Student: The target is a dinitrogenase iron-molybdenum cofactor biosynthesis protein from Synergistales, with this sequence: MRSYIAVPSDGRSEGDPVSERFARASYFLLFDEEGTLQQVIENKAKEAGHGAGGRAVQELSRQGVSVVLAPRVGPKAQGALDAAGIKFSEVTLPITCERAVREYIKQRS

The starting binder is a nanobody, numbered sequentially rather than by an antibody scheme: QVQLQESGGGLVQAGGSLRLSCAVSGIDFSRYNFYWYRQAPGKQRELVAIISPTGLTSYADSAKGRFTISRDNTKNTVYLQMDNLKPEDTAVYYCNASRSSYGYWGQGTQVTVSS

The predicted pose of the binder on its target:
């Protein structure tokens, strides 16, 4: 069963910083439950005039994302996450994508 | 042998500026993330800024808008420009090079901001 942790970034590497923006980030980095980077997807929704957050969430849902780690999400993105059954977990910047995932995994018990 | 040498600290009045430097040798500089941390007496070390190999940056809220991290790959040097300094910025500032689970620390440079 797929269960990915998604992290927004403007870089493709797990060592790149988590983006300040969820819906307008250039990429989503998808990590498995063990904290291993499995996929980097380009966020084509970032160019939408409206609904970028909802479109981003639709793509993440299709990919089997169960949780998003970001510093914040907009109200429309939060609504879309709730509707898709995707959790939002807040991270504090500055942090790299891999570090954010590692800390999230350690803290869920 | 990996060496990170911080410099540029000192005593400055509130509202002033300092530029910290971190000279790096012994690693492939272009492949590492660099970090500036700071630690005030009696407090835990906190991460202030990150710069990735491609120049992407992230800042703590306390630094955002006042501090700028940068890197010069030709000089193997990382900088922290600190503007509009406040007494609460008083700390030892440490440079850190990190890649995956590896990390190297500098010895620190003292920044003291007087009111």

Where does it sit?

Tutor: Mostly on target loops, from Asp10 to Glu20 and around Pro94. These structures and all changes in binding are predictions, not measurements. The binder's Leu47, Ile50 and Ser58 gather around Pro94, while its Leu56 and Ser58 cover Pro17. Binder Asn33 hydrogen-bonds to the Gly15 backbone, Ser52 hydrogen-bonds to Asp16, and Lys64 forms a salt bridge with Glu20.

Student: Assume the binder mutations asparagine 33 to histidine and tyrosine 59 to tryptophan are introduced. Is binding predicted to drop?

Tutor: Yes, it's predicted to drop sharply. Asn33 in CDR1 supplies that backbone hydrogen bond, while Tyr59 in CDR2 only grazes target Leu93 and Pro94. Both replacements are bulkier, but the mutant can't be placed reliably, and neither can be blamed alone.

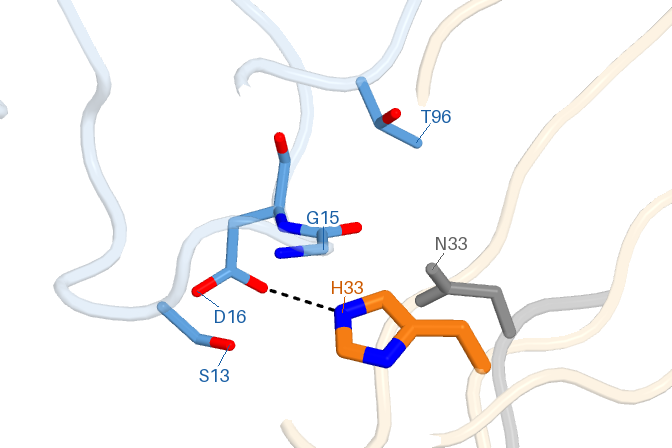
Asparagine 33 to histidine near target Gly15, Asp16 and Thr96, with the old side chain gray, the new one orange and target residues blue. Each close-up shows one of several predicted models, with close polar atoms joined by dashes; the text goes by what most predictions agree on, which may be fewer bonds.

Student: Could you check whether tyrosine 102 to lysine gives the target a stronger partner than the baseline?

Tutor: No, an equivalent one is predicted. Neither side chain at this CDR3 position keeps in contact with the target, which probably explains the indifference. The starting design remains the baseline.

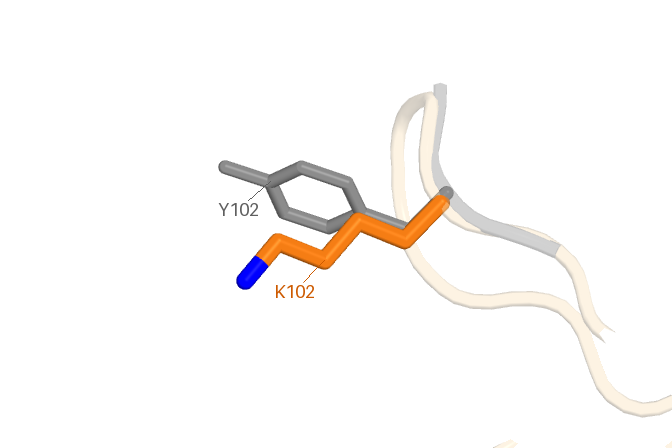
Tyrosine 102 to lysine, with no target residue close enough to draw.

Student: Tighter or looser binding after serine 58 to isoleucine?

Tutor: Much looser, by prediction. Ser58 in CDR2 nestles against target Pro17 and Pro94, and with isoleucine no dependable binding arrangement emerges. Prolines often welcome hydrophobic neighbors, so I infer that this spot lacks room for a larger, branched side chain.

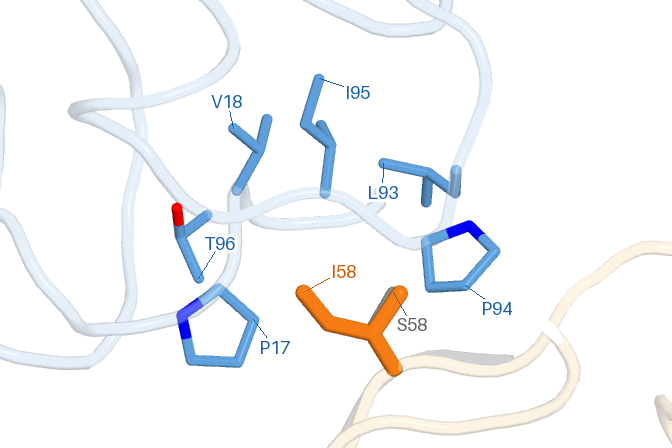
Serine 58 to isoleucine, laid onto the earlier design's pose, near target Pro17, Val18 and Pro94.

Student: Can isoleucine 50 to valine with tyrosine 59 to tryptophan be regarded as beneficial?

Tutor: No, the pair is predicted to be highly detrimental. Ile50 in CDR2 rests against target Pro94 and Ile95. Valine may leave a gap there, or tryptophan may crowd the edge, but the mutant's position is too uncertain to tell.

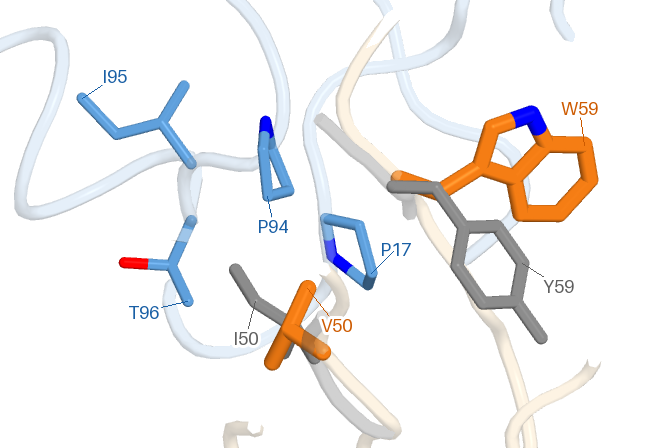
Isoleucine 50 to valine and tyrosine 59 to tryptophan, with target Pro17, Pro94, Ile95 and Thr96.

Student: Is the mutant with tyrosine 35 to aspartate and threonine 57 to alanine an improvement over the baseline?

Tutor: Yes, a predicted improvement, and it becomes the baseline. Position 35 in CDR1 loses a faint touch on target Thr96, while position 57 in CDR2 still brushes Pro17. The gains appear elsewhere: binder Ile50 now meets Pro17, and Ser52 fits against Asp16. The nanobody may settle a little differently, though either mutation could be responsible.

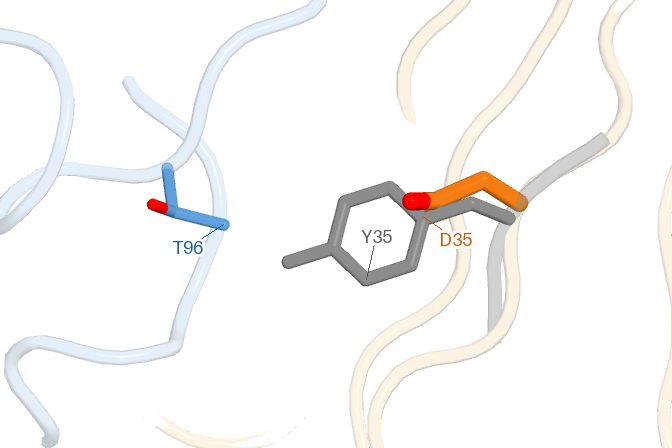
Tyrosine 35 to aspartate, with target Thr96.

Student: Does combining leucine 56 to isoleucine, serine 58 to tyrosine, tyrosine 59 to histidine and serine 100 to asparagine disrupt association?

Tutor: Yes, severe disruption is predicted, leaving no trustworthy complex. In the baseline, Leu56 lies across target Asp10, Asp16 and Pro17, whereas Tyr59 and CDR3's Ser100 are peripheral. A ring at position 58 fits the crowding explanation, although the other mutations may contribute.

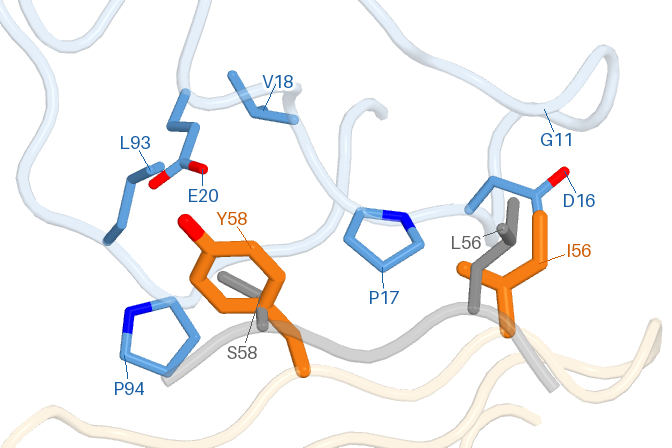
Serine 58 to tyrosine and leucine 56 to isoleucine, near target Asp16, Pro17 and Pro94.

Student: Assume serine 58 to methionine and tyrosine 59 to isoleucine are introduced. Is binding predicted to drop?

Tutor: Yes, it's predicted to drop steeply. The serine against the two target prolines and the lightly touching tyrosine both go, and no convincing fit remains. Even flexible methionine may be too large, though its effect isn't separated from its neighbor's.

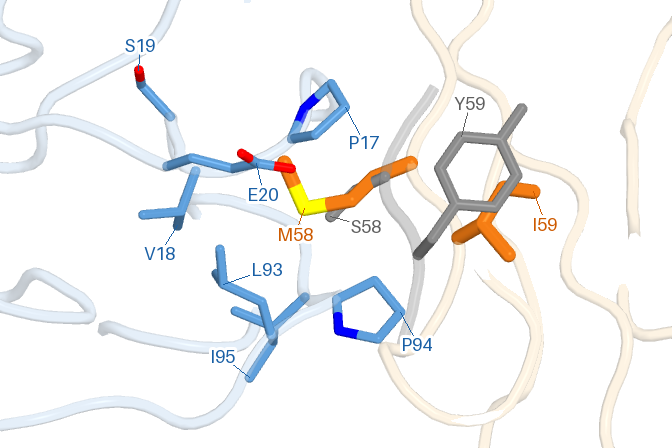
Serine 58 to methionine and tyrosine 59 to isoleucine, near target Pro17, Leu93 and Pro94.

Student: Could you check whether alanine 57 to threonine plus serine 98 to glutamate makes a stronger partner?

Tutor: No, an equivalent one is expected, so the baseline stays. Ser98 in CDR3 has no lasting contact, whereas glutamate forms a salt bridge with Arg99 on a target helix. Framework Tyr37 also hydrogen-bonds to that arginine. Position 57 still skims target Pro17, but Ile50 loses its contact there, perhaps offsetting the gains.

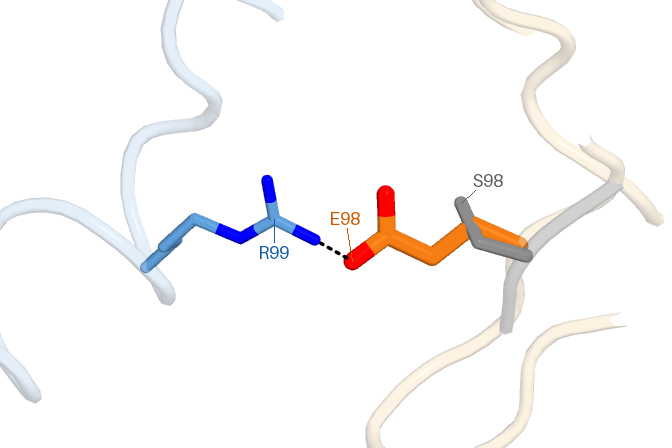
Serine 98 to glutamate, with target Arg99.

Student: Tighter or looser after asparagine 33 to isoleucine?

Tutor: Far looser in the prediction. Isoleucine leans on target Gly15 and Thr96, but its side chain cannot make asparagine's hydrogen bond. Binder Ile50 also leaves Pro17, while Thr54 gains a hydrogen bond to Asp16. In this background, the losses apparently outweigh the gains.

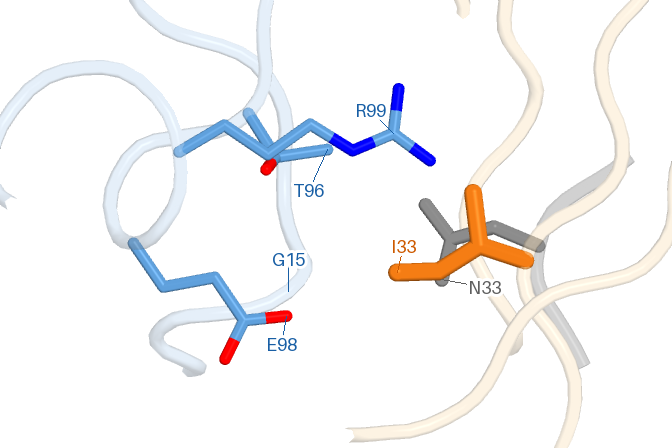
Asparagine 33 to isoleucine, near target Gly15, Thr96 and Arg99.

Student: Can isoleucine 50 to valine, serine 52 to arginine, leucine 56 to alanine and tyrosine 59 to leucine together be regarded as beneficial?

Tutor: No, they're predicted to be very detrimental, with no reliable placement. This mutant trims Ile50 and Leu56, which cover the target prolines, replaces peripheral Tyr59 and removes the serine that hydrogen-bonds to target Asp16. Arginine could pair with aspartate in principle, but it doesn't rescue this combination.

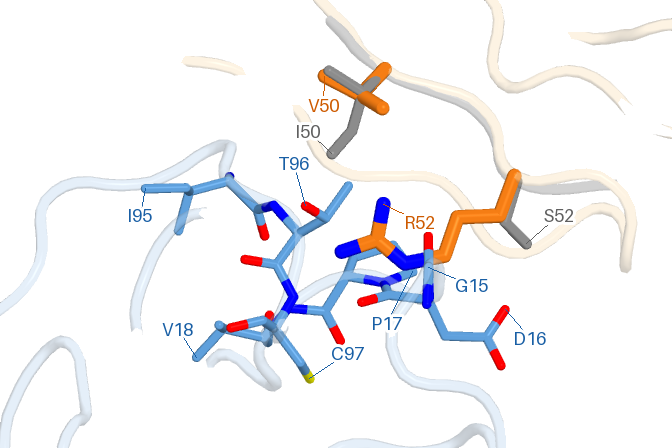
Isoleucine 50 to valine and serine 52 to arginine, laid onto the earlier design's pose, near target Asp16, Pro17 and Ile95.

Student: Is the mutant with asparagine 33 to isoleucine, aspartate 35 to tyrosine, alanine 57 to threonine and serine 98 to glutamate an improvement over the baseline?

Tutor: Yes, a predicted improvement, and it becomes the baseline, with positions 35 and 57 back to their starting residues. Ile33 trades the hydrogen bond for packing against target Gly15, and Thr57 stays marginal. Previously idle positions 35 and 98 now engage target Arg99: Tyr35 lies against it and binder Glu98 forms a salt bridge, despite sitting near the target's own Glu98. Binder Tyr37 adds its hydrogen bond, and Ile50 exchanges target Pro17 for Thr96.

So a harmful mutation and a neutral pair succeed together when Tyr35 returns. Perhaps tyrosine supports the arginine while removing a surplus negative charge, but its role isn't isolated.

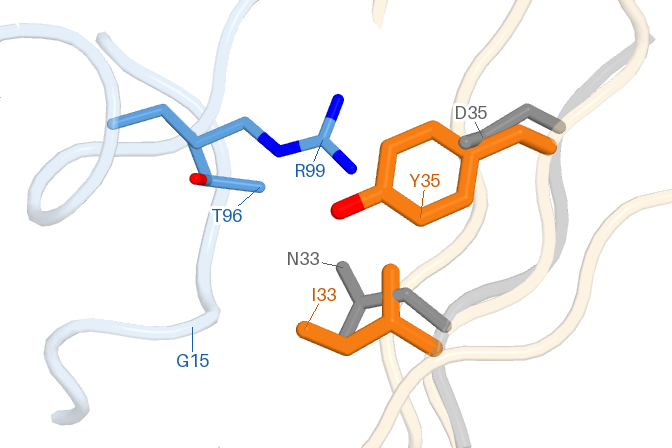
Asparagine 33 to isoleucine and aspartate 35 to tyrosine, with target Gly15, Thr96 and Arg99.

Student: Does proline 53 to valine disrupt association?

Tutor: No, association is predicted to improve, and Val53 joins the baseline. Neither residue keeps a target contact, so contacts don't explain it. Removing proline's backbone constraint might help CDR2 settle.

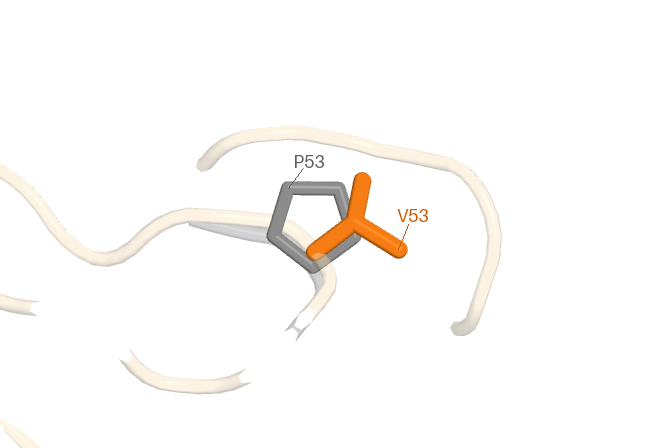
Proline 53 to valine, with no target residue close enough to draw.

Student: Assume aspartate 28 to isoleucine, threonine 54 to glycine, serine 100 to glycine and tyrosine 102 to leucine are introduced. Is binding predicted to drop?

Tutor: No, it's predicted to stay level, and they aren't kept. Only Thr54's faint touch on target Asp16 disappears; the other positions don't engage the target before or after.

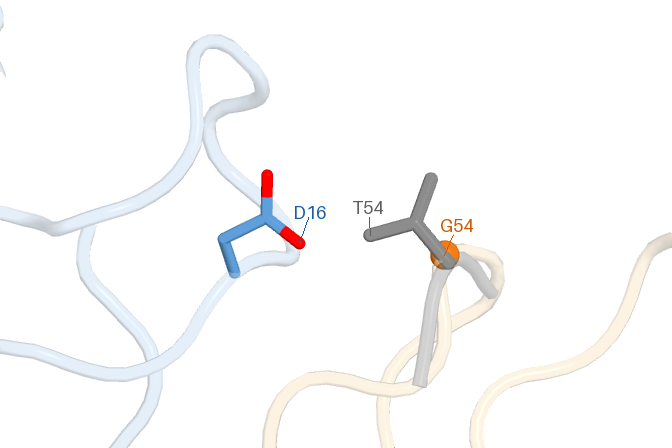
Threonine 54 to glycine, with target Asp16.

Student: Could you check whether isoleucine 33 to serine, serine 52 to leucine, leucine 56 to phenylalanine and glutamate 98 to tyrosine make a stronger partner?

Tutor: No, a much weaker one is predicted, without a credible fit. The side chains bonding to target Asp16 and Arg99 go, and those covering Gly15 and Pro17 change size. Any of these could matter.

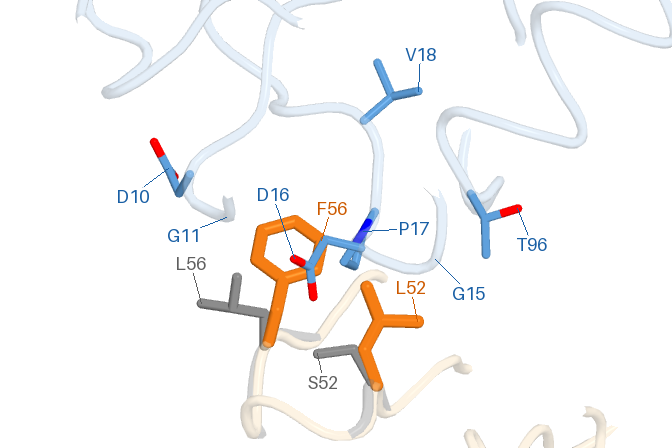
Leucine 56 to phenylalanine and serine 52 to leucine, laid onto the earlier design's pose, near target Asp10, Asp16 and Pro17.

Student: Tighter or looser after tyrosine 35 to aspartate with serine 58 to isoleucine?

Tutor: Much looser, as modelled, and the arrangement is uncertain. The ring against target Arg99 is removed, and isoleucine, already damaging alone, probably crowds the prolines again.

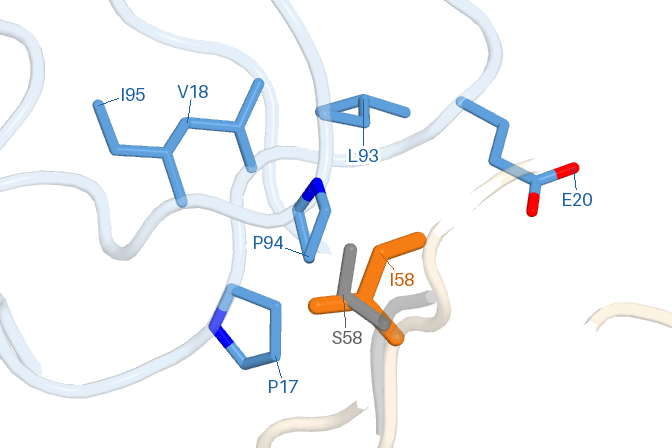
Serine 58 to isoleucine, near target Pro17, Leu93 and Pro94.

Student: Can tyrosine 35 to glutamate with threonine 57 to tryptophan be regarded as beneficial?

Tutor: No, it's predicted to be detrimental. Glu35 replaces packing against target Arg99 with a salt bridge, and Trp57, like threonine, merely brushes Pro17. However, binder Tyr37 loses its hydrogen bond to Arg99, and Leu56 loses Asp10. The new bridge apparently doesn't compensate.

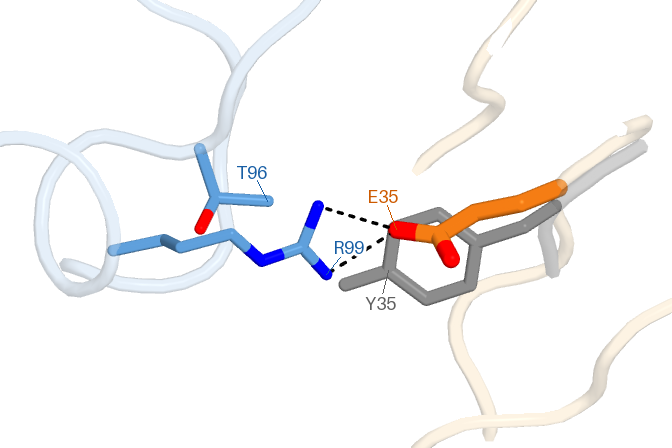
Tyrosine 35 to glutamate, with target Thr96 and Arg99.

Student: Which design is best overall?

Tutor: The one carrying asparagine 33 to isoleucine, proline 53 to valine and serine 98 to glutamate. It has a confidently modelled interface and is predicted to bind far better than the start: QVQLQESGGGLVQAGGSLRLSCAVSGIDFSRYIFYWYRQAPGKQRELVAIISVTGLTSYADSAKGRFTISRDNTKNTVYLQMDNLKPEDTAVYYCNAERSSYGYWGQGTQVTVSS

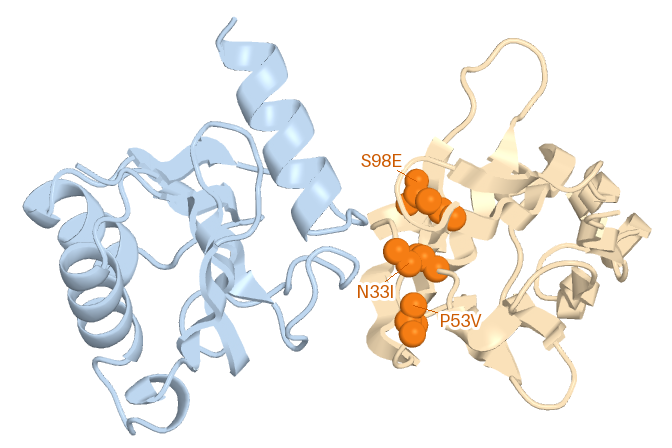
The final complex, with the target pale blue, the binder pale orange and side chains that differ from the start as orange spheres.

Student: What does this target want from a binder?

Tutor: The predictions favor aliphatic Leu47, Ile50 and Leu56 over the target's proline-bearing loops, with a small serine at 58. They favor Ser52 hydrogen-bonding to target Asp16, Lys64 pairing with Glu20, and an acidic residue at 98 joining Tyr35 and Tyr37 around Arg99. Valine is preferred to proline at 53, while Ile33 is favored only alongside Tyr35, Thr57 and Glu98.

They argue against bulk at 58 and against changing several core contacts at once. Replacing Tyr59 also looks risky, though it is never changed alone, and an added salt bridge doesn't guarantee better predicted binding.